Engineer: The target is Rop-like protein, with this sequence: MSDEAQDQKKALAKLKRKATEIAGQIHDIVEDSLWTDYGQLPELSAKLVSACKEVDEFKSNNPVA

The starting minibinder is: STAALIKKIGKKLSKDDIKKIVKIYNKLADGEDEDEGVNPNEDPDEVARKLLIKYGVKNGVPEKDIKAVLKKRPIIVILNIIKKV

The two are predicted to dock like this:
């Protein structure tokens, strides 16, 4: 794998992990603390959508990744 | 819940082992090369999963219990829960 392709693979994975962390926080609230923490969901949902859009944009600009 | 199972596994690990796994994972995931015997081209998720199994088994956690939580949640989520234990 070329150094450029490896760097792109790592960059994509980093963006995916960012989205996965936010998704995990939403999952924890819904499963374990809904009645306490539901007020965090609008902000977390916006952050998740933004993180997913970063992944989509990266894939569009780096189709081999 | 899966979070409860993950917390049980985390309580059986030493805090030093948890810190080592998280440190190695973060270095590989961030792309920073540490000369501590980790290959920077290794998949951070695979490395962290293998370390969690290794240290969990060392501390008496059945391998099947570790694999069950690894099947259900992404490793980054598991580590974030464990480091808070």
């Amino acid at each position: 794998m070329s150094d450029e392709a490896q760097d792109q693979k790592k960059a994509l994975a980093k963006l995916k992990r960012k989205a996965t962390e936010i998704a995990g926080q939403i999952h924890d609230i819904v499963e374990d603390s809904l009645w306490t923490d539901y007020g965090q969901l609008p902000e977390l949902s916006a952050k998740l959508v933004s993180a997913c859009k970063e992944v989509d944009e990266f894939k569009s600009n780096n189709p081999v990744a | 819940s899966t979070a409860a199972l993950i917390k049980k596994i985390g309580k059986k690990l030493s805090k030093d082992d948890i810190k080592k796994i998280v440190k190695i994972y973060n270095k590989l995931a961030d792309g920073e090369d540490e000369d501590e015997g980790v290959n920077p081209n290794e998949d951070p998720d695979e490395v962290a999963r293998k370390l969690l199994i290794k240290y969990g088994v060392k501390n008496g956690v059945p391998e099947k219990d570790i694999k069950a939580v690894l099947k259900k949640r992404p490793i980054i989520v598991i580590l974030n829960i464990i480091k808070k234990v």

Analyst: Every structure and outcome here is a computed prediction, with nothing measured in a lab.

Engineer: What does D30N+P40K+E63V do in the first trial?

Analyst: It scores about level with the starting design, which remains the parent, meaning the best design so far. The binder's loop residue Pro40 hydrogen-bonds to target Lys10 through its backbone, and lysine keeps that bond. In helix 2, Asn30 only grazes target Lys14, as Asp30 does, while position 63 in helix 4 has no lasting target contact either way.

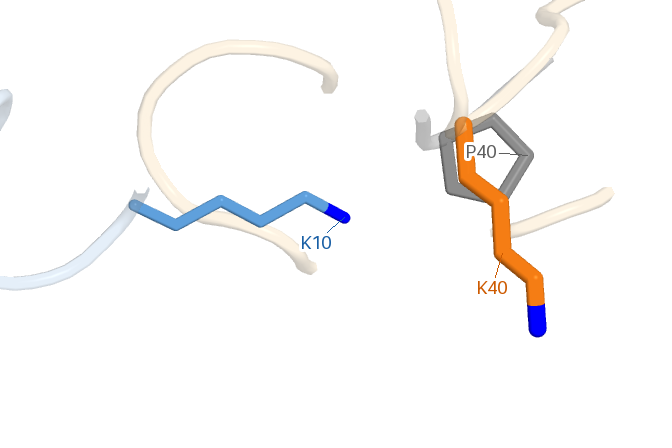
P40K beside target Lys10, with the old side chain gray, the new one orange and the target's residues blue. Only one of the repeated predictions is pictured each time, with dashes for its possible hydrogen bonds; a bond that most other predictions lack is treated as absent in the text.

Engineer: What about I76Y, in helix 5 of the binder?

Analyst: That is a far poorer predicted binder. Ile76 rests against target Arg17, Thr20 and Glu21, whereas the tyrosine variant cannot be placed reliably on the target. The likely reason is that a large aromatic ring does not fit the space that isoleucine occupies.

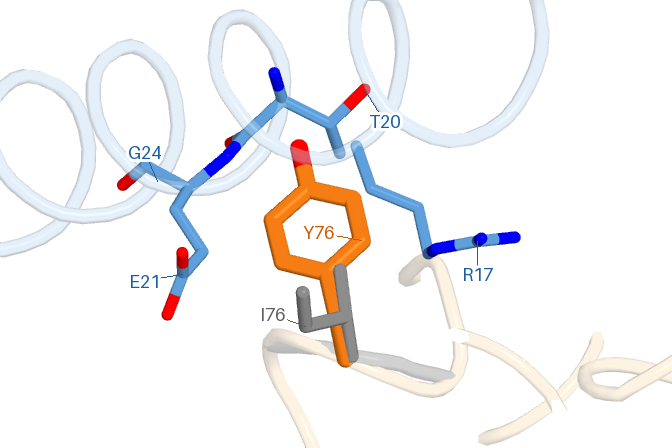
I76Y laid onto the earlier design's pose, with target Arg17, Thr20, Glu21 and Gly24.

Engineer: How does D45L, in helix 3, fare?

Analyst: The modelled interface deteriorates sharply. Binder Asp45 only brushes target Arg17, and with leucine there is no dependable binding arrangement. So light a contact hardly explains the loss, though charges attract over a distance, and an acid near this arginine may matter more than it appears to.

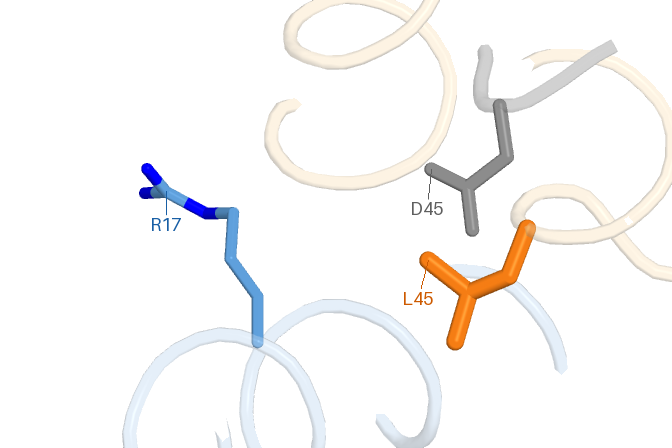
D45L next to target Arg17.

Engineer: And D30S, in helix 2?

Analyst: It scores below the parent. Binder Asp30 sits at the very edge of contact with target Lys14, and the serine variant's placement is uncertain. Lost charge is a doubtful explanation, since neutral asparagine is tolerated here in the first trial, albeit alongside other mutations. Serine's shorter reach may be the trouble.

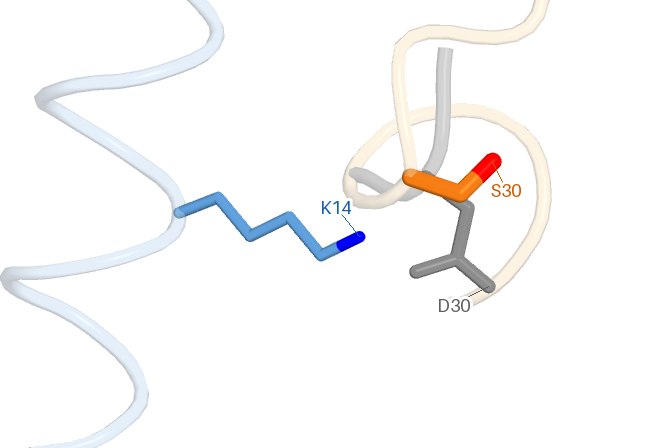
D30S near target Lys14.

Engineer: What happens next door, with A29L?

Analyst: The mutation is predicted to diminish binding, so the starting design is still the parent. Binder Ala29 uses its backbone to hydrogen-bond with target Arg17, while the leucine variant finds no clear position on the target. Leucine has the same backbone atoms, but its bulk may keep helix 2 from approaching as closely.

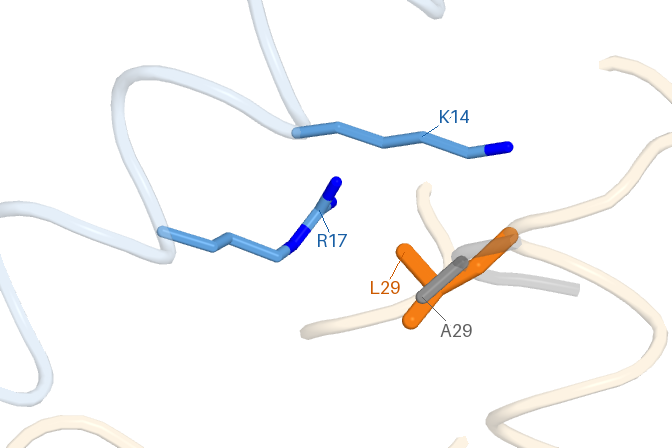
A29L with target Lys14 and Arg17.

Engineer: What is the effect of A3R, in helix 1?

Analyst: The modelled interface improves, and this variant becomes the parent. Binder Ala3 scarcely reaches target Asp32, but arginine lies against both Asp28 and Asp32 and forms a salt bridge with Asp28. A long, positive side chain plausibly suits this acidic patch. Elsewhere, binder Asp45 gains a salt bridge with target Arg17.

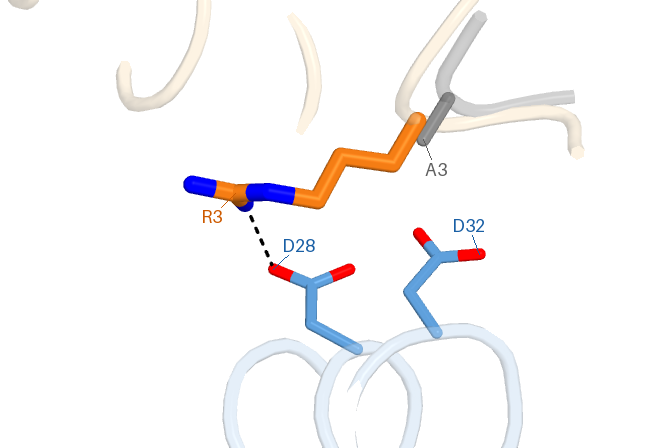
A3R beside target Asp28 and Asp32.

Engineer: With Arg3 in place, what does V77N do in helix 5?

Analyst: It gives a better predicted binder and is carried forward. Binder Val77 sits against target Thr20 and Gly24, whereas asparagine hydrogen-bonds to the backbone of Thr20. That directional bond may fix the helix more precisely than valine's nonpolar contact. Binder Thr2 also gains a hydrogen bond to target Glu31, which could contribute.

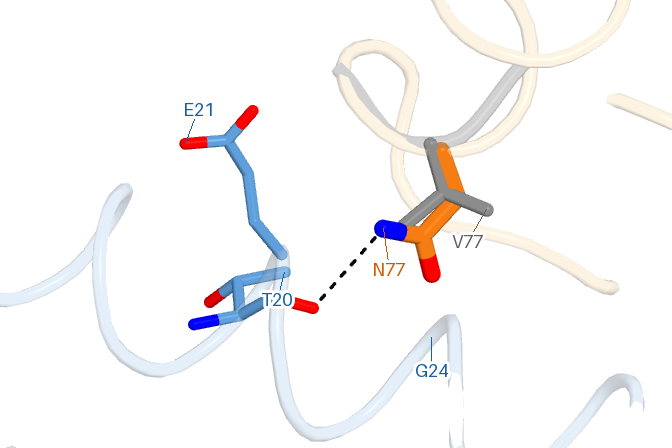
V77N with target Thr20, Glu21 and Gly24.

Engineer: How does I76V compare with this parent?

Analyst: Predicted binding is essentially unchanged, and the parent stays. Valine meets target Arg17, Thr20 and Glu21 just as isoleucine does. Both are hydrophobic and branch close to the backbone, so isoleucine's extra carbon seems dispensable.

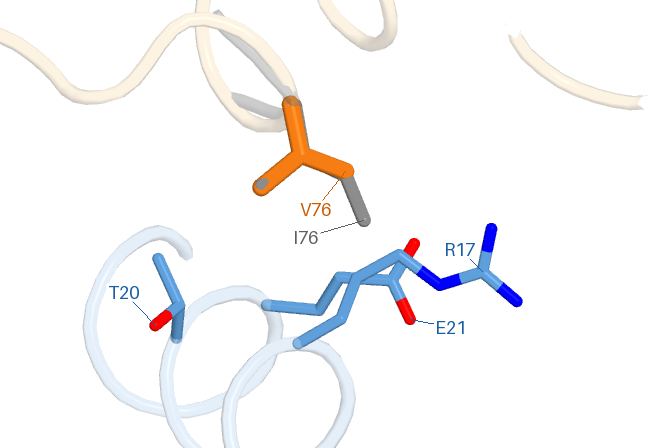
I76V against target Arg17, Thr20 and Glu21.

Engineer: What about V57K, in helix 3?

Analyst: It scores about the same as the parent and is not kept. Neither valine nor lysine at binder position 57 has a persistent contact with the target, which probably explains why adding a charge here makes so little difference.

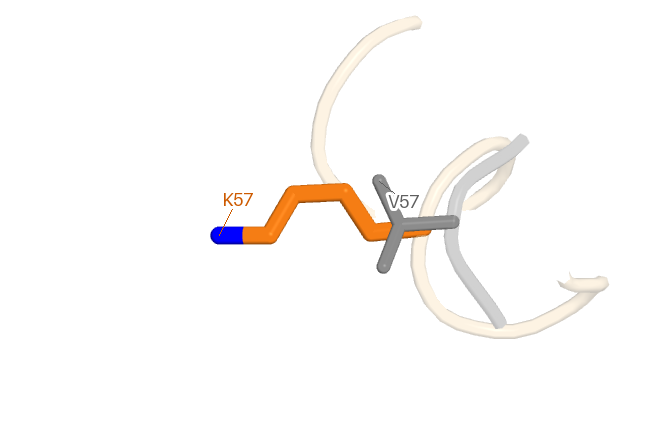
V57K, with no target residue close enough to be drawn.

Engineer: What does D30N do by itself?

Analyst: The modelled interface holds steady, so the parent keeps Asp30. Either residue only skims target Lys14. Asparagine has nearly the shape of aspartate without its charge, and the contrast with the earlier serine suggests that size or hydrogen-bonding geometry counts for more than charge here.

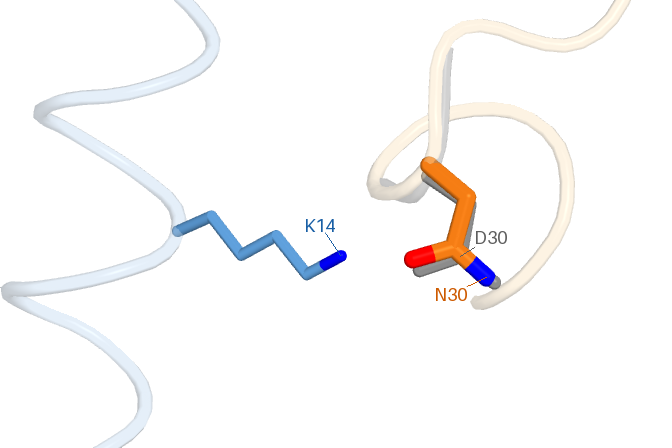
D30N near target Lys14.

Engineer: How does T2H+Y25E+N77Q fare, across helices 1, 2 and 5?

Analyst: It scores far below the parent. Binder His2 keeps the backbone hydrogen bond to target Glu31 but lacks threonine's side-chain bond. Glu25 forms a salt bridge with target Arg17, where Tyr25 offers a ring to lean on. Gln77 still bonds to the backbone of target Thr20 and also presses against Thr20 and Gly24.

Other contacts shift too. Binder Arg3 gains a salt bridge with target Asp32, and binder Arg73 gains one with Glu31 plus a hydrogen bond to His27. However, Arg73 loses its bond to the backbone of target Gly24, and binder Pro40 loses its bond to target Lys10. Added salt bridges evidently do not guarantee a better prediction, and no single mutation can be blamed.

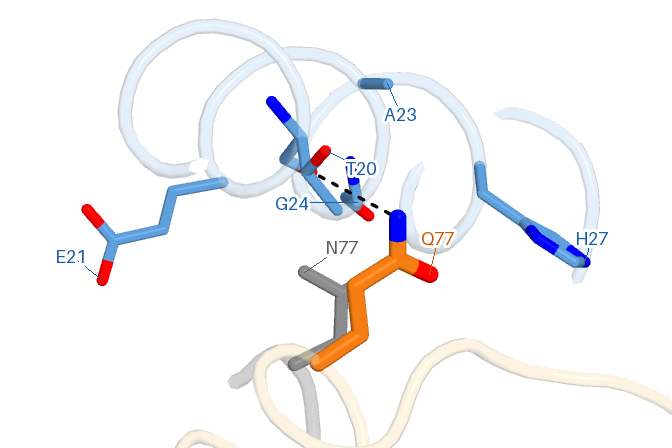
N77Q with target Thr20, Glu21, Ala23, Gly24 and His27.

Engineer: What about D33E, in the loop after helix 2?

Analyst: It is a comparable predicted binder, and the parent is retained. The mutation lengthens the side chain while keeping its charge, and neither version engages the target consistently.

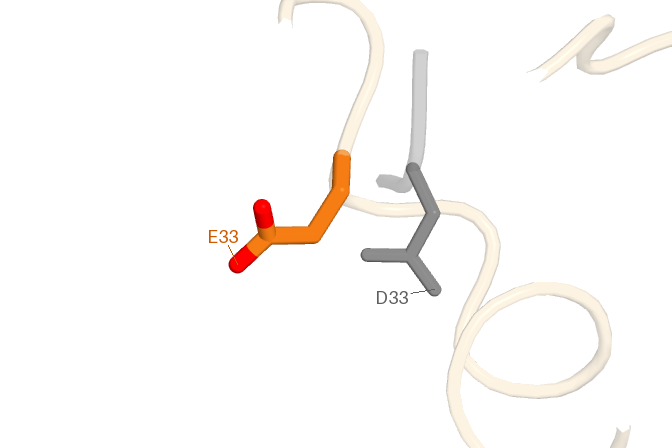
D33E, with no target residue near enough to show.

Engineer: What does I76Y do now that the binder carries Arg3 and Asn77?

Analyst: It is again predicted to diminish binding greatly. The fit of Ile76 against target Arg17, Thr20 and Glu21 gives way to a complex with no trustworthy arrangement. The same result in a different parent strengthens the inference that tyrosine is too bulky for this site.

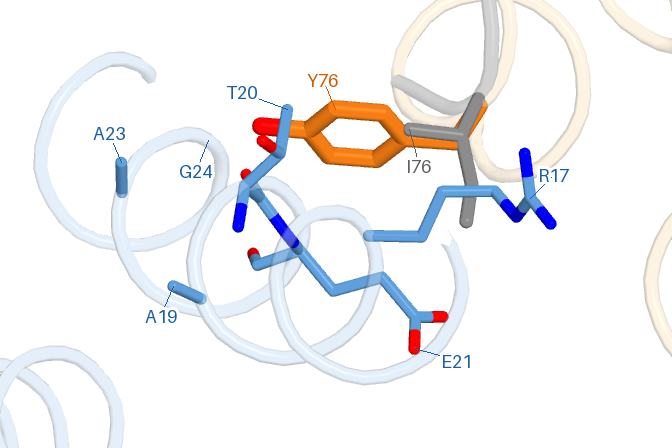
I76Y laid onto the earlier design's pose, with target residues including Arg17, Thr20, Glu21 and Gly24.

Engineer: And the combination D33E+K72A+I76V?

Analyst: This scores above the parent and replaces it, with all three mutations kept. Binder Val76 preserves the contacts with target Arg17, Thr20 and Glu21, while positions 33 and 72, the latter in helix 4, have no stable target contact before or after. Binder Thr2 newly nestles against target Glu31.

These contacts do not clearly explain the gain. D33E and I76V are each neutral alone, which points to K72A or to a combined effect, but no trial isolates K72A.

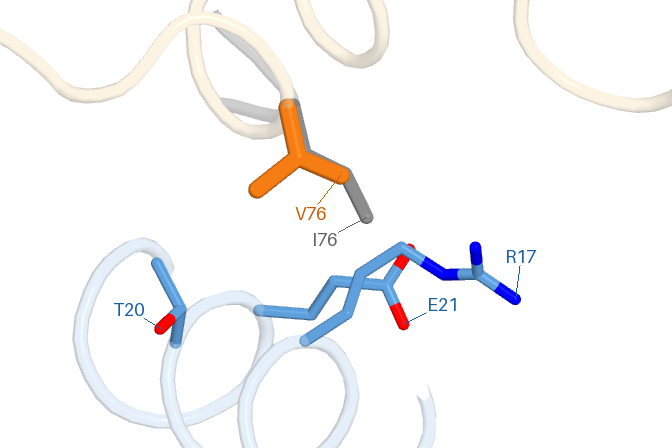
I76V beside target Arg17, Thr20 and Glu21.

Engineer: What comes of R3L+I24T+N77V?

Analyst: The modelled interface deteriorates badly, and the parent stands. Binder Arg3 lies against target Asp28 in this parent; leucine touches Asp28 and Asp32 but offers those acids no positive charge. Val77 returns to resting on target Thr20 and Gly24, giving up the bond to Thr20's backbone. Binder position 24, in helix 2, has no regular target contact either way, though a polar threonine might disturb the binder's own fold. The result fits the loss of earlier gains at positions 3 and 77, but each mutation's share is unknown.

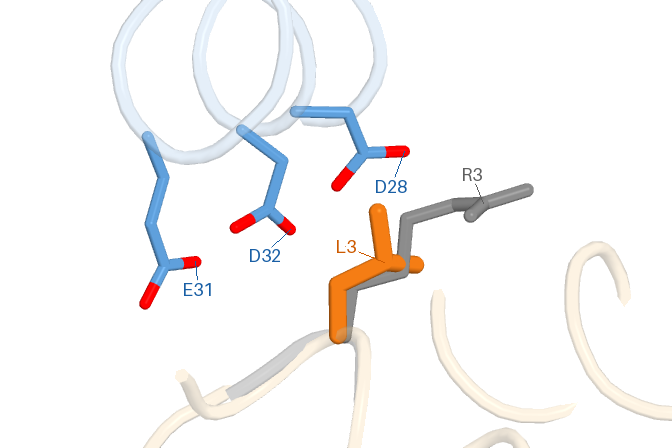
R3L with target Asp28, Glu31 and Asp32.

Engineer: What does V76K do?

Analyst: It makes a much poorer predicted binder and is dropped. Binder Val76 tucks against target Arg17, Thr20 and Glu21, whereas the lysine variant has no convincing placement. Lysine could in principle pair with Glu21, but it probably puts a long, charged chain into a tight space beside the positive Arg17.

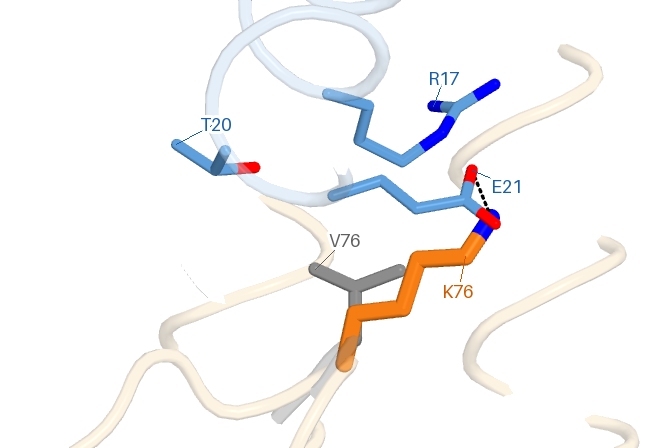
V76K with target Arg17, Thr20 and Glu21.

Engineer: Which design is best overall?

Analyst: The one carrying A3R+D33E+K72A+I76V+V77N, a far better predicted binder than the start, with a confidently modelled interface. Its sequence is: STRALIKKIGKKLSKDDIKKIVKIYNKLADGEEEDEGVNPNEDPDEVARKLLIKYGVKNGVPEKDIKAVLKARPIVNILNIIKKV

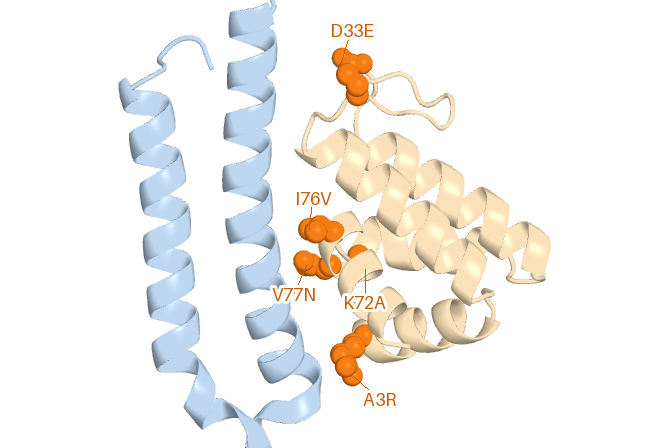
The whole final complex, with the target pale blue, the binder pale orange and the side chains that differ from the start as orange spheres.

Engineer: What does this target want from a binder?

Analyst: The predictions favor a compact hydrophobic residue, valine or isoleucine, at binder position 76, against target Arg17, Thr20 and Glu21. Around it, binder Asn77 bonds to the backbone of Thr20, Asn80 bonds to Glu21 and Pro74 rests on Thr20.

Toward the target's acidic Asp28, Glu31 and Asp32, they favor positive and hydrogen-bonding side chains: arginine at binder position 3, supported by Ser1 and Thr2. Binder Arg73 pairs with target Asp28 and also contacts Gly24 and His27. Target Arg17 is met by the ring of binder Tyr25 and, in the final design, a salt bridge from Asp30. Positions 1, 2, 25, 73, 74 and 80 are never mutated alone, so their roles are inferred mainly from contacts.

The predictions argue against tyrosine or lysine at binder position 76, leucine at 29 or 45, and serine at 30. They also favor caution near the target's Lys14 and Arg17, where even a binder residue in faint contact can be costly to replace.